Mutating an antibody Fv against a BLUF domain-containing protein

The target is a BLUF domain-containing protein from Gammaproteobacteria: MKLVRLVYYSQASRSMNLSDLRNILETARSNNSELKVCGMLCFENEFFLQALEGERETVNELYLDIADDPRHEGATILSYDEVEQPTFEIWKMGYAAGSESFYELLRKNGQTEFDPEEMTKAQALSFLKDMAGCQTDV

The starting Fv, with its heavy (H:) and light (L:) chains each numbered sequentially, is: VH: QVQLVQSGAEVKKPGASVKVSCKASGYNFLSYGMNWMRQAPGQGLEWMGWINPFYAHATYADKFQGRVTFTLDTSISTAYMELSRLRSDDTAVYYCARRDFRVRPLDYWGQGTLVTVSS VL: DVVMTQSPLSLPVTLGQPASISCRSSQSALSKGGKNYLHWYLQKPGQSPQLLIYLASNRASGVPDRFSGSGSGTDFTLKISRVEAEDVGVYYCMQSRKLPVTFGQGTKLEIK

Folding the sequences together gives this model.
């Protein structure tokens, strides 16, 4: 199986609450297990930043479904790479936001607030990988 | 209708602390950043920092780091700003304002709270 | 910190005449996502600031169409096509692309 990793950001179409985030994560985790997709989701300042990792056709179809979701807009792919080894915990969607570790990692990257529009693809991937070790329970 | 109502004017001596409240209504309190500004008499506006009510995480402007604390009581949709070790040049009107995360203006402001620091 | 510089700082205007206020940012307010995080406020005498223009050119709700904003990057302009008595006050530009949020010094508009 040839793995691909897709990293994208988007902006929430409306204000999100904890119930909204919980629903998104529950659906993603259920789908990811069945689809053999893993990754990492960050949400802050009405921005989503997400990595999806899995088989090429599966990741492509999942991204198209995500891009059609009316809860966000302006989905923008930052990178799409073939990978030799899993980057994230297999068949699991991690989540991180708003913790002290989250803000510490932003400062390490020279950013004053979470703003995926201002990230390079290398910064976005590094941030997602670092946050995988600092996951937030919803 | 969005409304931010602040606590009343305060007179303090140097070295004391002041705590200003800001009660929000007419919107989902957790969905917008709460920002604090001040304006010395006859002068311009100065941003002091903000708190993200969703995560209860505060960010302070460097000038106020170590002297200011932002807190919340989400059960009554109220934000608080406490400024310690007051000096005479802390005399100002203090404002809360909500920050729209999508477009980032300070779209609604409280009425302001005059804090006077005098010996 | 991003320094916001307004010009002029004092603006006496005859009723019914146009007015123009300039704001220059020491760093670009234009994000990689194409948004100019530059906003304009009016503080009428004895009142809190109120939002006039957001994202350089969009009028806030209830703001008359005689107010317009323009510019991109580092140079921005607020224009009032015909000044009315209720427009008296201090005008501020504010950038919100980078923390700390910073304001211009203010432009005091007065009727001659």
């Amino acid at each position: 199986m040839k793995l691909v990793r897709l990293v994208y950001y988007s902006q929430a179409s409306r204000s999100m609450n904890l119930s909204d985030l919980r629903n998104i994560l529950e659906t993603a985790r259920s789908n990811n297990s069945e689809l053999k997709v893993c990754g990492m989701l960050c949400f802050e300042n009405e921005f989503f930043l997400q990595a999806l990792e899995g088989e090429r056709e599966t990741v492509n179809e999942l991204y198209l479904d995500i891009a059609d979701d009316p809860r966000h807009e302006g989905a923008t792919i930052l990178s799409y790479d073939e990978v030799e080894q899993p980057t994230f915990e297999i068949w699991k969607m991690g989540y991180a936001a708003g913790s002290e570790s989250f803000y510490e990692l932003l400062r390490k990257n020279g950013q004053t607030e979470f703003d995926p529009e201002e990230m390079t693809k290398a910064q976005a991937l590094s941030f997602l990988k670092d946050m995988a070790g600092c996951q937030t329970d919803v | 209708q969005v409304q931010l109502v602040q606590s009343g004017a305060e007179v303090k001596k140097p070295g004391a602390s002041v705590k200003v409240s800001c009660k929000a209504s007419g919107y989902n309190f957790l969905s917008y950043g709460m920002n604090w500004m001040r304006q010395a008499p006859g002068q311009g506006l100065e941003w002091m920092g903000w708190i993200n009510p969703f995560y209860a995480h505060a960010t302070y402007a460097d000038k106020f780091q170590g002297r200011v604390t932002f807190t919340l009581d989400t059960s009554i949709s109220t934000a608080y700003m406490e400024l310690s070790r007051l000096r005479s040049d802390d005399t100002a009107v203090y404002y809360c304002a909500r920050r729209d995360f999508r477009v980032r203006p300070l779209d609604y402001w409280g009425q302001g709270t005059l804090v006077t620091v005098s010996s | 910190d991003v320094v916001m510089t307004q010009s002029p700082l004092s603006l006496p205007v005859t009723l019914g005449q146009p007015a123009s206020i300039s704001c220059r940012s020491s760093q670009s307010a234009l994000s990689k996502g194409g948004k100019n995080y530059l906003h304009w406020y009016l503080q009428k005498p004895g009142q809190s600031p109120q939002l006039l223009i957001y994202l350089a050119s969009n009028r806030a709700s209830g703001v008359p169409d005689r107010f317009s904003g323009s510019g991109s990057g580092t140079d921005f302009t607020l224009k009032i096509s015909r000044v009315e008595a209720e427009d008296v006050g201090v005008y501020y530009c504010m950038q919100s692309r980078k923390l700390p949020v910073t304001f211009g010094q203010g432009t005091k508009l007065e009727i001659k």

All structures and binding effects here are computed rather than measured.

H:Phe54, in CDR-H2, rests against the target's Asn17, Leu18 and Leu21. Is H:Phe54Met tolerated without loss of predicted affinity? Yes, and it even improves, so this becomes the baseline. Methionine only grazes target Met16 and Leu18, and H:Arg102 loses its salt bridge to target Glu73, so the contacts do not explain the gain.

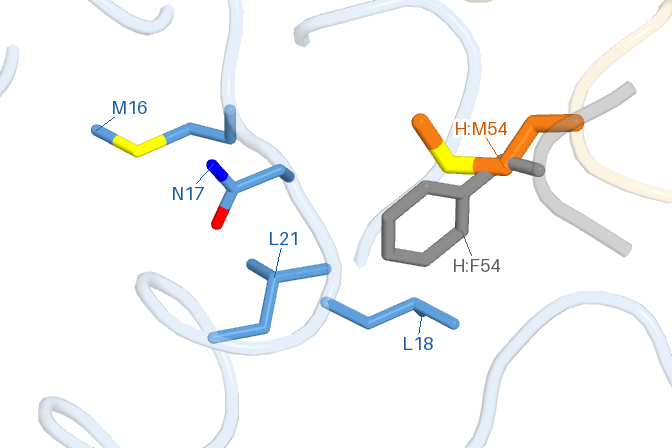
H:Phe54Met beside target Met16, Asn17, Leu18 and Leu21, with the old side chain gray, the new one orange and target residues blue. Here and below, any dashes link polar atoms that lie close in one sampled model; the discussion ignores those that don't recur across predictions.

L:Leu99, in CDR-L3, lies against Thr112 and Glu113 (unprefixed residues are the target's). After L:Leu99Trp, how well is the antibody predicted to bind? Less well than before, and the baseline stays. Tryptophan hydrogen-bonds to Glu113 but leaves Thr112, suggesting that the large ring fits less snugly.

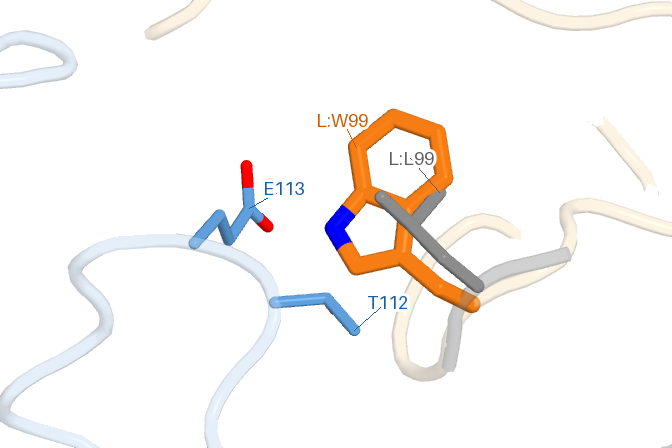
L:Leu99Trp beside target Thr112 and Glu113.

H:Arg102, in CDR-H3, touches Arg14 and Glu46, while L:Lys35, in CDR-L1, hydrogen-bonds to Gln11 and pairs with Glu117. Does H:Arg102Lys + L:Lys35Trp damage the interface? Yes, predicted binding suffers greatly, and the pair is dropped. The antibody cannot be reliably placed on the target. Swapping a charge partner for a bulky ring may contribute, but neither mutation is tested alone.

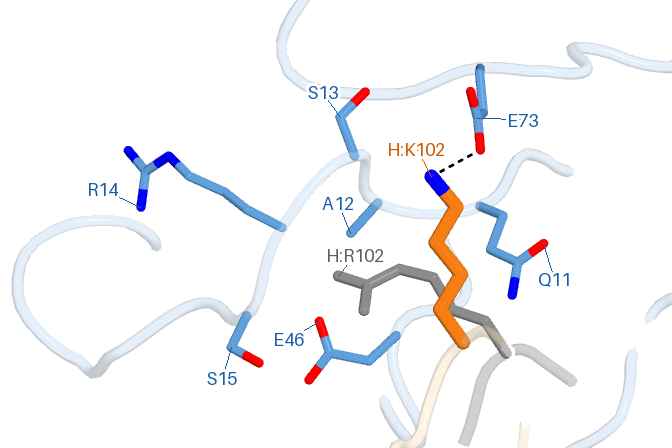
H:Arg102Lys with target Gln11, Ala12, Arg14, Glu46 and Glu73.

H:Leu30, in CDR-H1, has no lasting target contact, and L:Gly33, in CDR-L1, brushes Tyr9 and Glu117. Does H:Leu30Glu + L:Gly33Lys push predicted affinity up or down? Up, and both join the baseline. H:Glu30 skims Asn17 and Leu18, L:Lys33 settles against Glu117, and H:Met54 now packs against Asn17, Leu21 and Phe43. These gains may outweigh the polar bonds lost by L:Lys35 and L:Tyr37, though the credit cannot be divided.

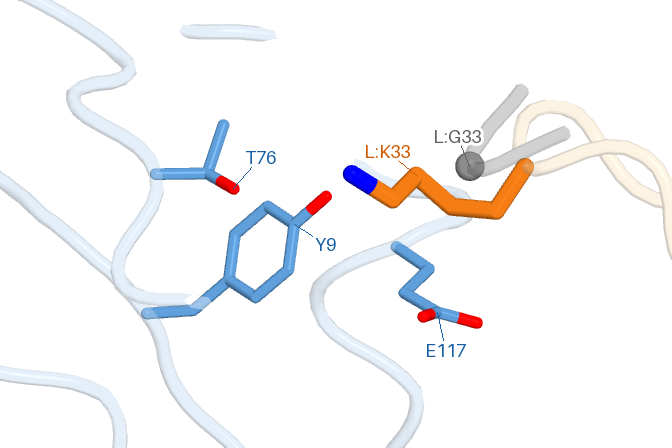
L:Gly33Lys with target Tyr9, Thr76 and Glu117.

H:Phe101, in CDR-H3, covers Asn45 and Glu46. In CDR-L3, L:Lys98 grazes Thr112, while L:Leu99 touches Thr112 and Glu113 and hydrogen-bonds to Thr112 through its own backbone. Does H:Phe101Pro + L:Lys98Ile + L:Leu99Val make a better or a worse binder? A worse one, by prediction, so the baseline stands. All three positions keep their partners, leaving the decline unexplained.

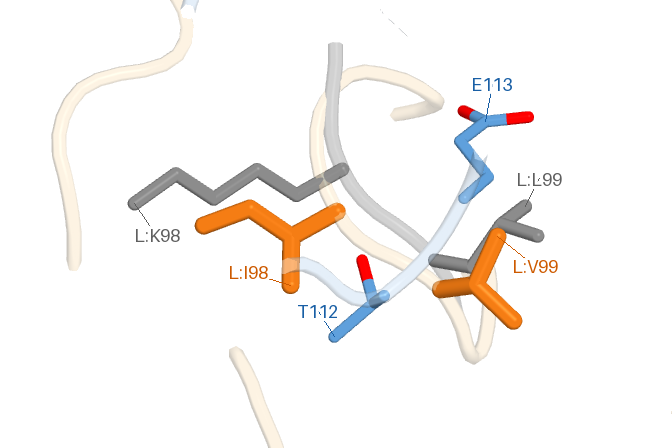
L:Leu99Val and L:Lys98Ile beside target Thr112 and Glu113.

The baseline still has L:Leu99 against Thr112 and Glu113. Is L:Leu99Val alone tolerated? No, predicted affinity falls sharply, and leucine stays. Valine keeps the same partners, but H:Met54 and H:Tyr55 lose hold of Phe43 as CDR-L1 gains hydrogen bonds. The shorter, beta-branched side chain may shift how the whole Fv sits.

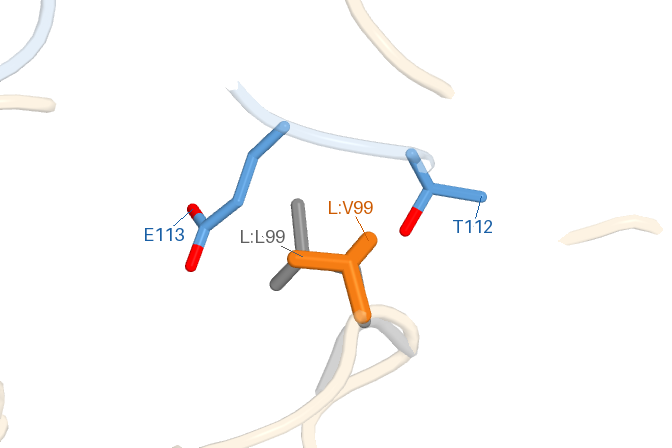
L:Leu99Val beside target Thr112 and Glu113.

H:Gly33, in CDR-H1, makes no stable contact, and L:Lys98 brushes Thr112. H:Tyr55, in CDR-H2, hydrogen-bonds to Tyr95 and the Phe43 backbone while lying on Glu44, Ala97 and Gly98. After H:Gly33Lys + H:Tyr55Phe + L:Lys98Ile, how well is the antibody expected to bind? About as well as before, so the baseline is unchanged. H:Lys33 forms a salt bridge with Glu44 and a hydrogen bond with Asn45, H:Phe55 keeps the packing without the hydrogen bonds, and L:Ile98 sits free of the target. Gains and losses may cancel.

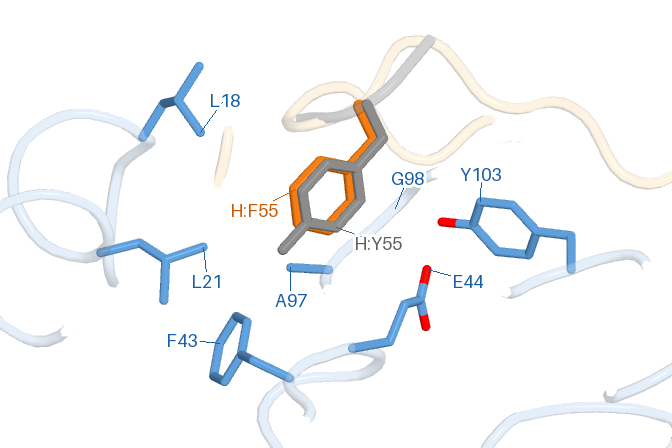
H:Tyr55Phe with target Leu21, Phe43, Glu44, Ala97 and Gly98.

H:Gly33 again lacks a partner, H:Phe101 covers Asn45 and Glu46, and L:Arg97, in CDR-L3, forms a salt bridge with Glu118. Does H:Gly33Lys + H:Phe101Pro + L:Arg97Phe damage the interface? No, predicted binding benefits, and all three enter the baseline. H:Lys33 pairs with Glu44 and Glu113 and hydrogen-bonds to Asn45, H:Pro101 touches Glu46, and L:Phe97 lies against Glu118. Elsewhere, H:Trp50 meets Glu113 and L:Lys32 bonds to Glu118. A positive charge between two acids plausibly helps, though this round does not isolate it.

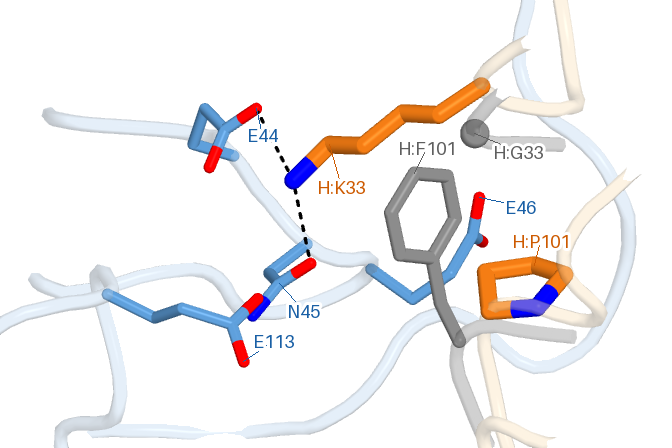
H:Phe101Pro and H:Gly33Lys with target Glu44, Asn45, Glu46 and Glu113.

In CDR-H3, H:Arg99 bonds to Asn45 and pairs with Glu113, and H:Arg104 pairs with Glu113 and Asp115. L:Phe97 rests on Glu118. Does H:Arg99Lys + H:Arg104Asp + L:Phe97Arg move computed affinity up or down? Far down, and none is kept. H:Lys99 still pairs with Glu113 and L:Arg97 regains its Glu118 salt bridge, but H:Asp104 puts a negative charge beside Glu113. Turning attraction into repulsion is the likeliest cause, although untested alone.

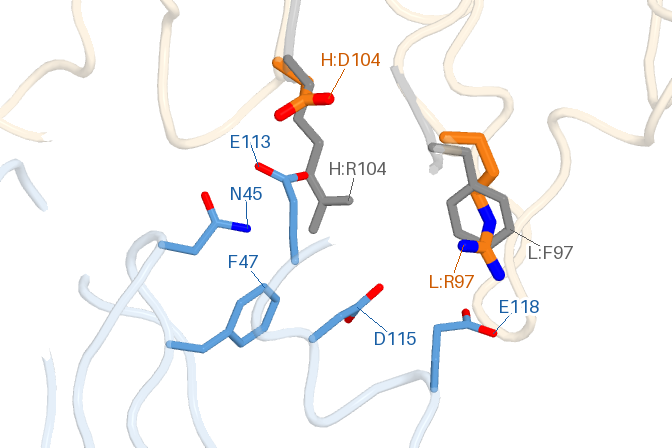
L:Phe97Arg and H:Arg104Asp with target Glu113, Asp115 and Glu118.

L:Lys98 only just reaches Thr112. Does L:Lys98Ile alone make a better or a worse binder? Neither; predicted binding stays comparable, and the baseline keeps lysine. Isoleucine touches Thr112 just as lightly, suggesting that this side chain contributes little.

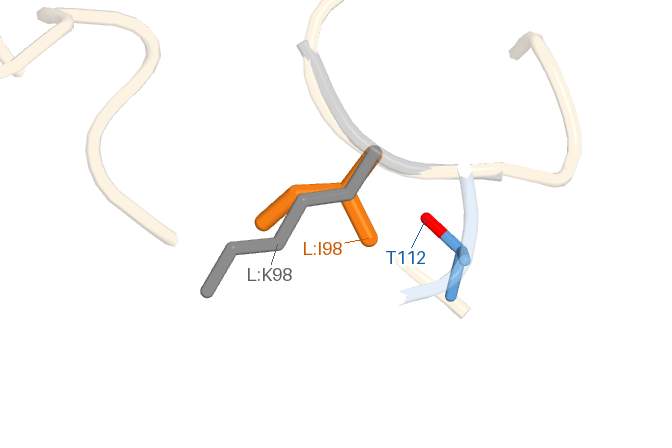
L:Lys98Ile beside target Thr112.

H:Tyr55 bonds to Tyr95 and the Phe43 backbone and lies over Glu44, Ala97 and Gly98. Is H:Tyr55Arg tolerated? No, modelled affinity drops, and tyrosine stays. Arginine keeps Ala97 and Gly98 but turns toward Thr136 and the Asp137 backbone, which apparently cannot make up for leaving Phe43, Glu44 and Tyr95. H:Lys33 also loses its salt bridge to Glu113.

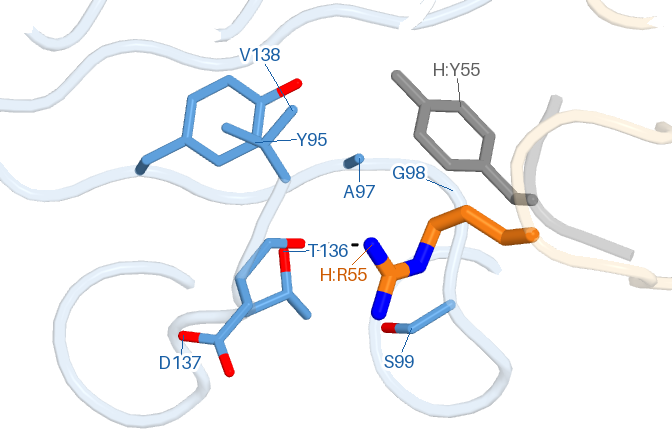
H:Tyr55Arg with target Tyr95, Ala97, Gly98, Thr136 and Asp137.

L:Lys33 leans on Glu117, L:Phe97 on Glu118, and L:Leu99 on Thr112 and Glu113. After L:Lys33Ser + L:Phe97Met + L:Leu99Ile, how well is the antibody predicted to bind? Less well, so the baseline holds. L:Ser33 hydrogen-bonds to Glu117 and the others keep their partners, so the contacts offer no clear reason. Isoleucine is beta-branched like valine and might share its drawback.

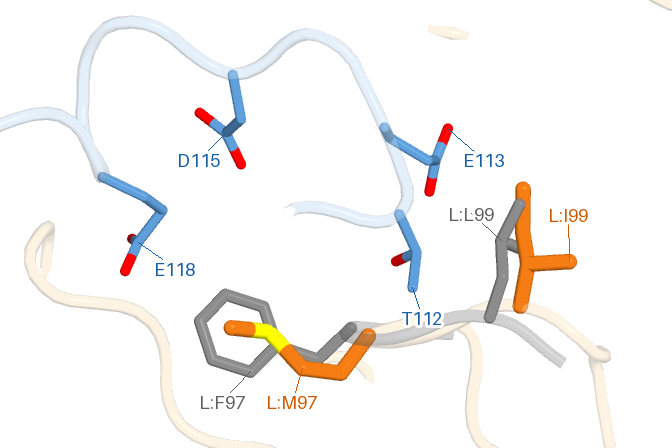
L:Leu99Ile and L:Phe97Met with target Thr112, Glu113, Asp115 and Glu118.

H:Tyr32, in CDR-H1, grazes Ser15, and L:Ser96, in CDR-L3, grazes Glu113. H:His57, in CDR-H2, touches Gly98 and Tyr103 and hydrogen-bonds to Glu100. Does H:Tyr32Phe + H:His57Phe + L:Ser96Trp damage the interface? Yes, binding is predicted to suffer, and the set is dropped. H:Phe32 and L:Trp96 remain marginal, while H:Phe57 packs more widely but cannot hydrogen-bond to Glu100. H:Lys33 and H:Trp50 also trade Glu113 for Tyr103, and either change could be costly.

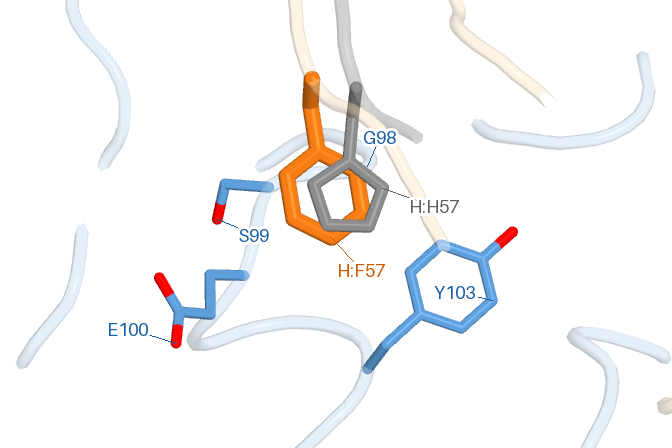
H:His57Phe with target Gly98, Ser99, Glu100 and Tyr103.

H:Met54 nestles among Met16, Asn17, Leu21 and Phe43, and H:Arg99 holds Asn45 and Glu113. Does H:Met54Leu + H:Arg99Leu send predicted affinity up or down? Steeply down, and the baseline remains. No dependable bound arrangement emerges. Removing a positive charge beside Glu113 is a plausible cause, but losing methionine's flexibility may matter too.

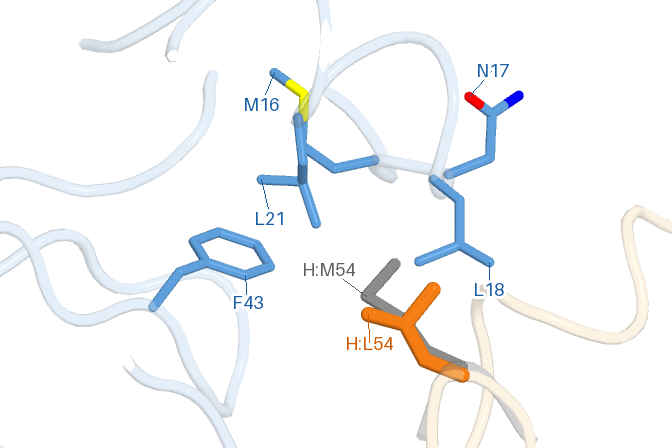
H:Met54Leu with target Met16, Asn17, Leu18, Leu21 and Phe43.

H:Tyr55 bonds to Phe43 and Tyr95, while H:Asp100, in CDR-H3, has no consistent target partner. H:Arg102 now touches Gln11, bonds to the Ala12 backbone and pairs with Glu73. Does H:Tyr55Arg + H:Asp100Pro + H:Arg102Lys make a better or a worse binder? A much worse one, as computed, and none is kept. H:Arg55 again turns to Asp137, H:Pro100 stays clear of the target, and H:Lys102 keeps arginine's partners. The drop exceeds that of H:Tyr55Arg alone, so proline may strain the loop, or lysine may hold those partners less well.

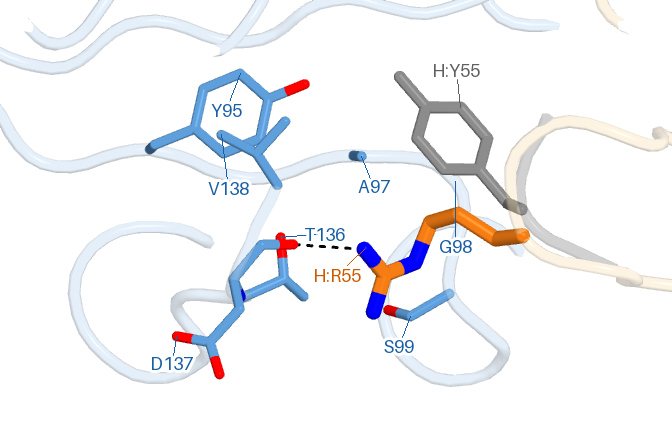
H:Tyr55Arg near target Tyr95, Ala97, Gly98 and Asp137.

The best design carries H:Leu30Glu + H:Gly33Lys + H:Phe54Met + H:Phe101Pro + L:Gly33Lys + L:Arg97Phe. It is predicted to bind far better than the starting Fv, with a confidently modelled interface: VH: QVQLVQSGAEVKKPGASVKVSCKASGYNFESYKMNWMRQAPGQGLEWMGWINPMYAHATYADKFQGRVTFTLDTSISTAYMELSRLRSDDTAVYYCARRDPRVRPLDYWGQGTLVTVSS VL: DVVMTQSPLSLPVTLGQPASISCRSSQSALSKKGKNYLHWYLQKPGQSPQLLIYLASNRASGVPDRFSGSGSGTDFTLKISRVEAEDVGVYYCMQSFKLPVTFGQGTKLEIK

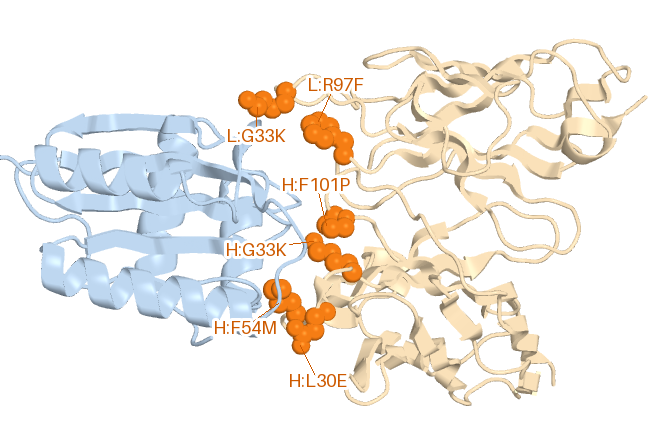
The final complex, with the target pale blue, the antibody pale orange and mutated side chains as orange spheres.

The predictions favor positive side chains facing the target's acidic Glu44, Glu113 and Asp115, supplied by H:Lys33, H:Arg99 and H:Arg104, with H:Arg102 reaching Glu73. That evidence comes from combined mutations, as does the support for H:Glu30, H:His57, H:Pro101, L:Lys33 and L:Phe97. Single mutations favor flexible methionine over phenylalanine at H:54, tyrosine over arginine at H:55 beside Phe43 and Tyr95, and leucine at L:99 against Thr112 and Glu113, while L:98 accepts lysine or isoleucine. The predictions disfavor bulky or beta-branched residues at L:99, and designs that replace the arginines near Glu113 with acidic or nonpolar residues.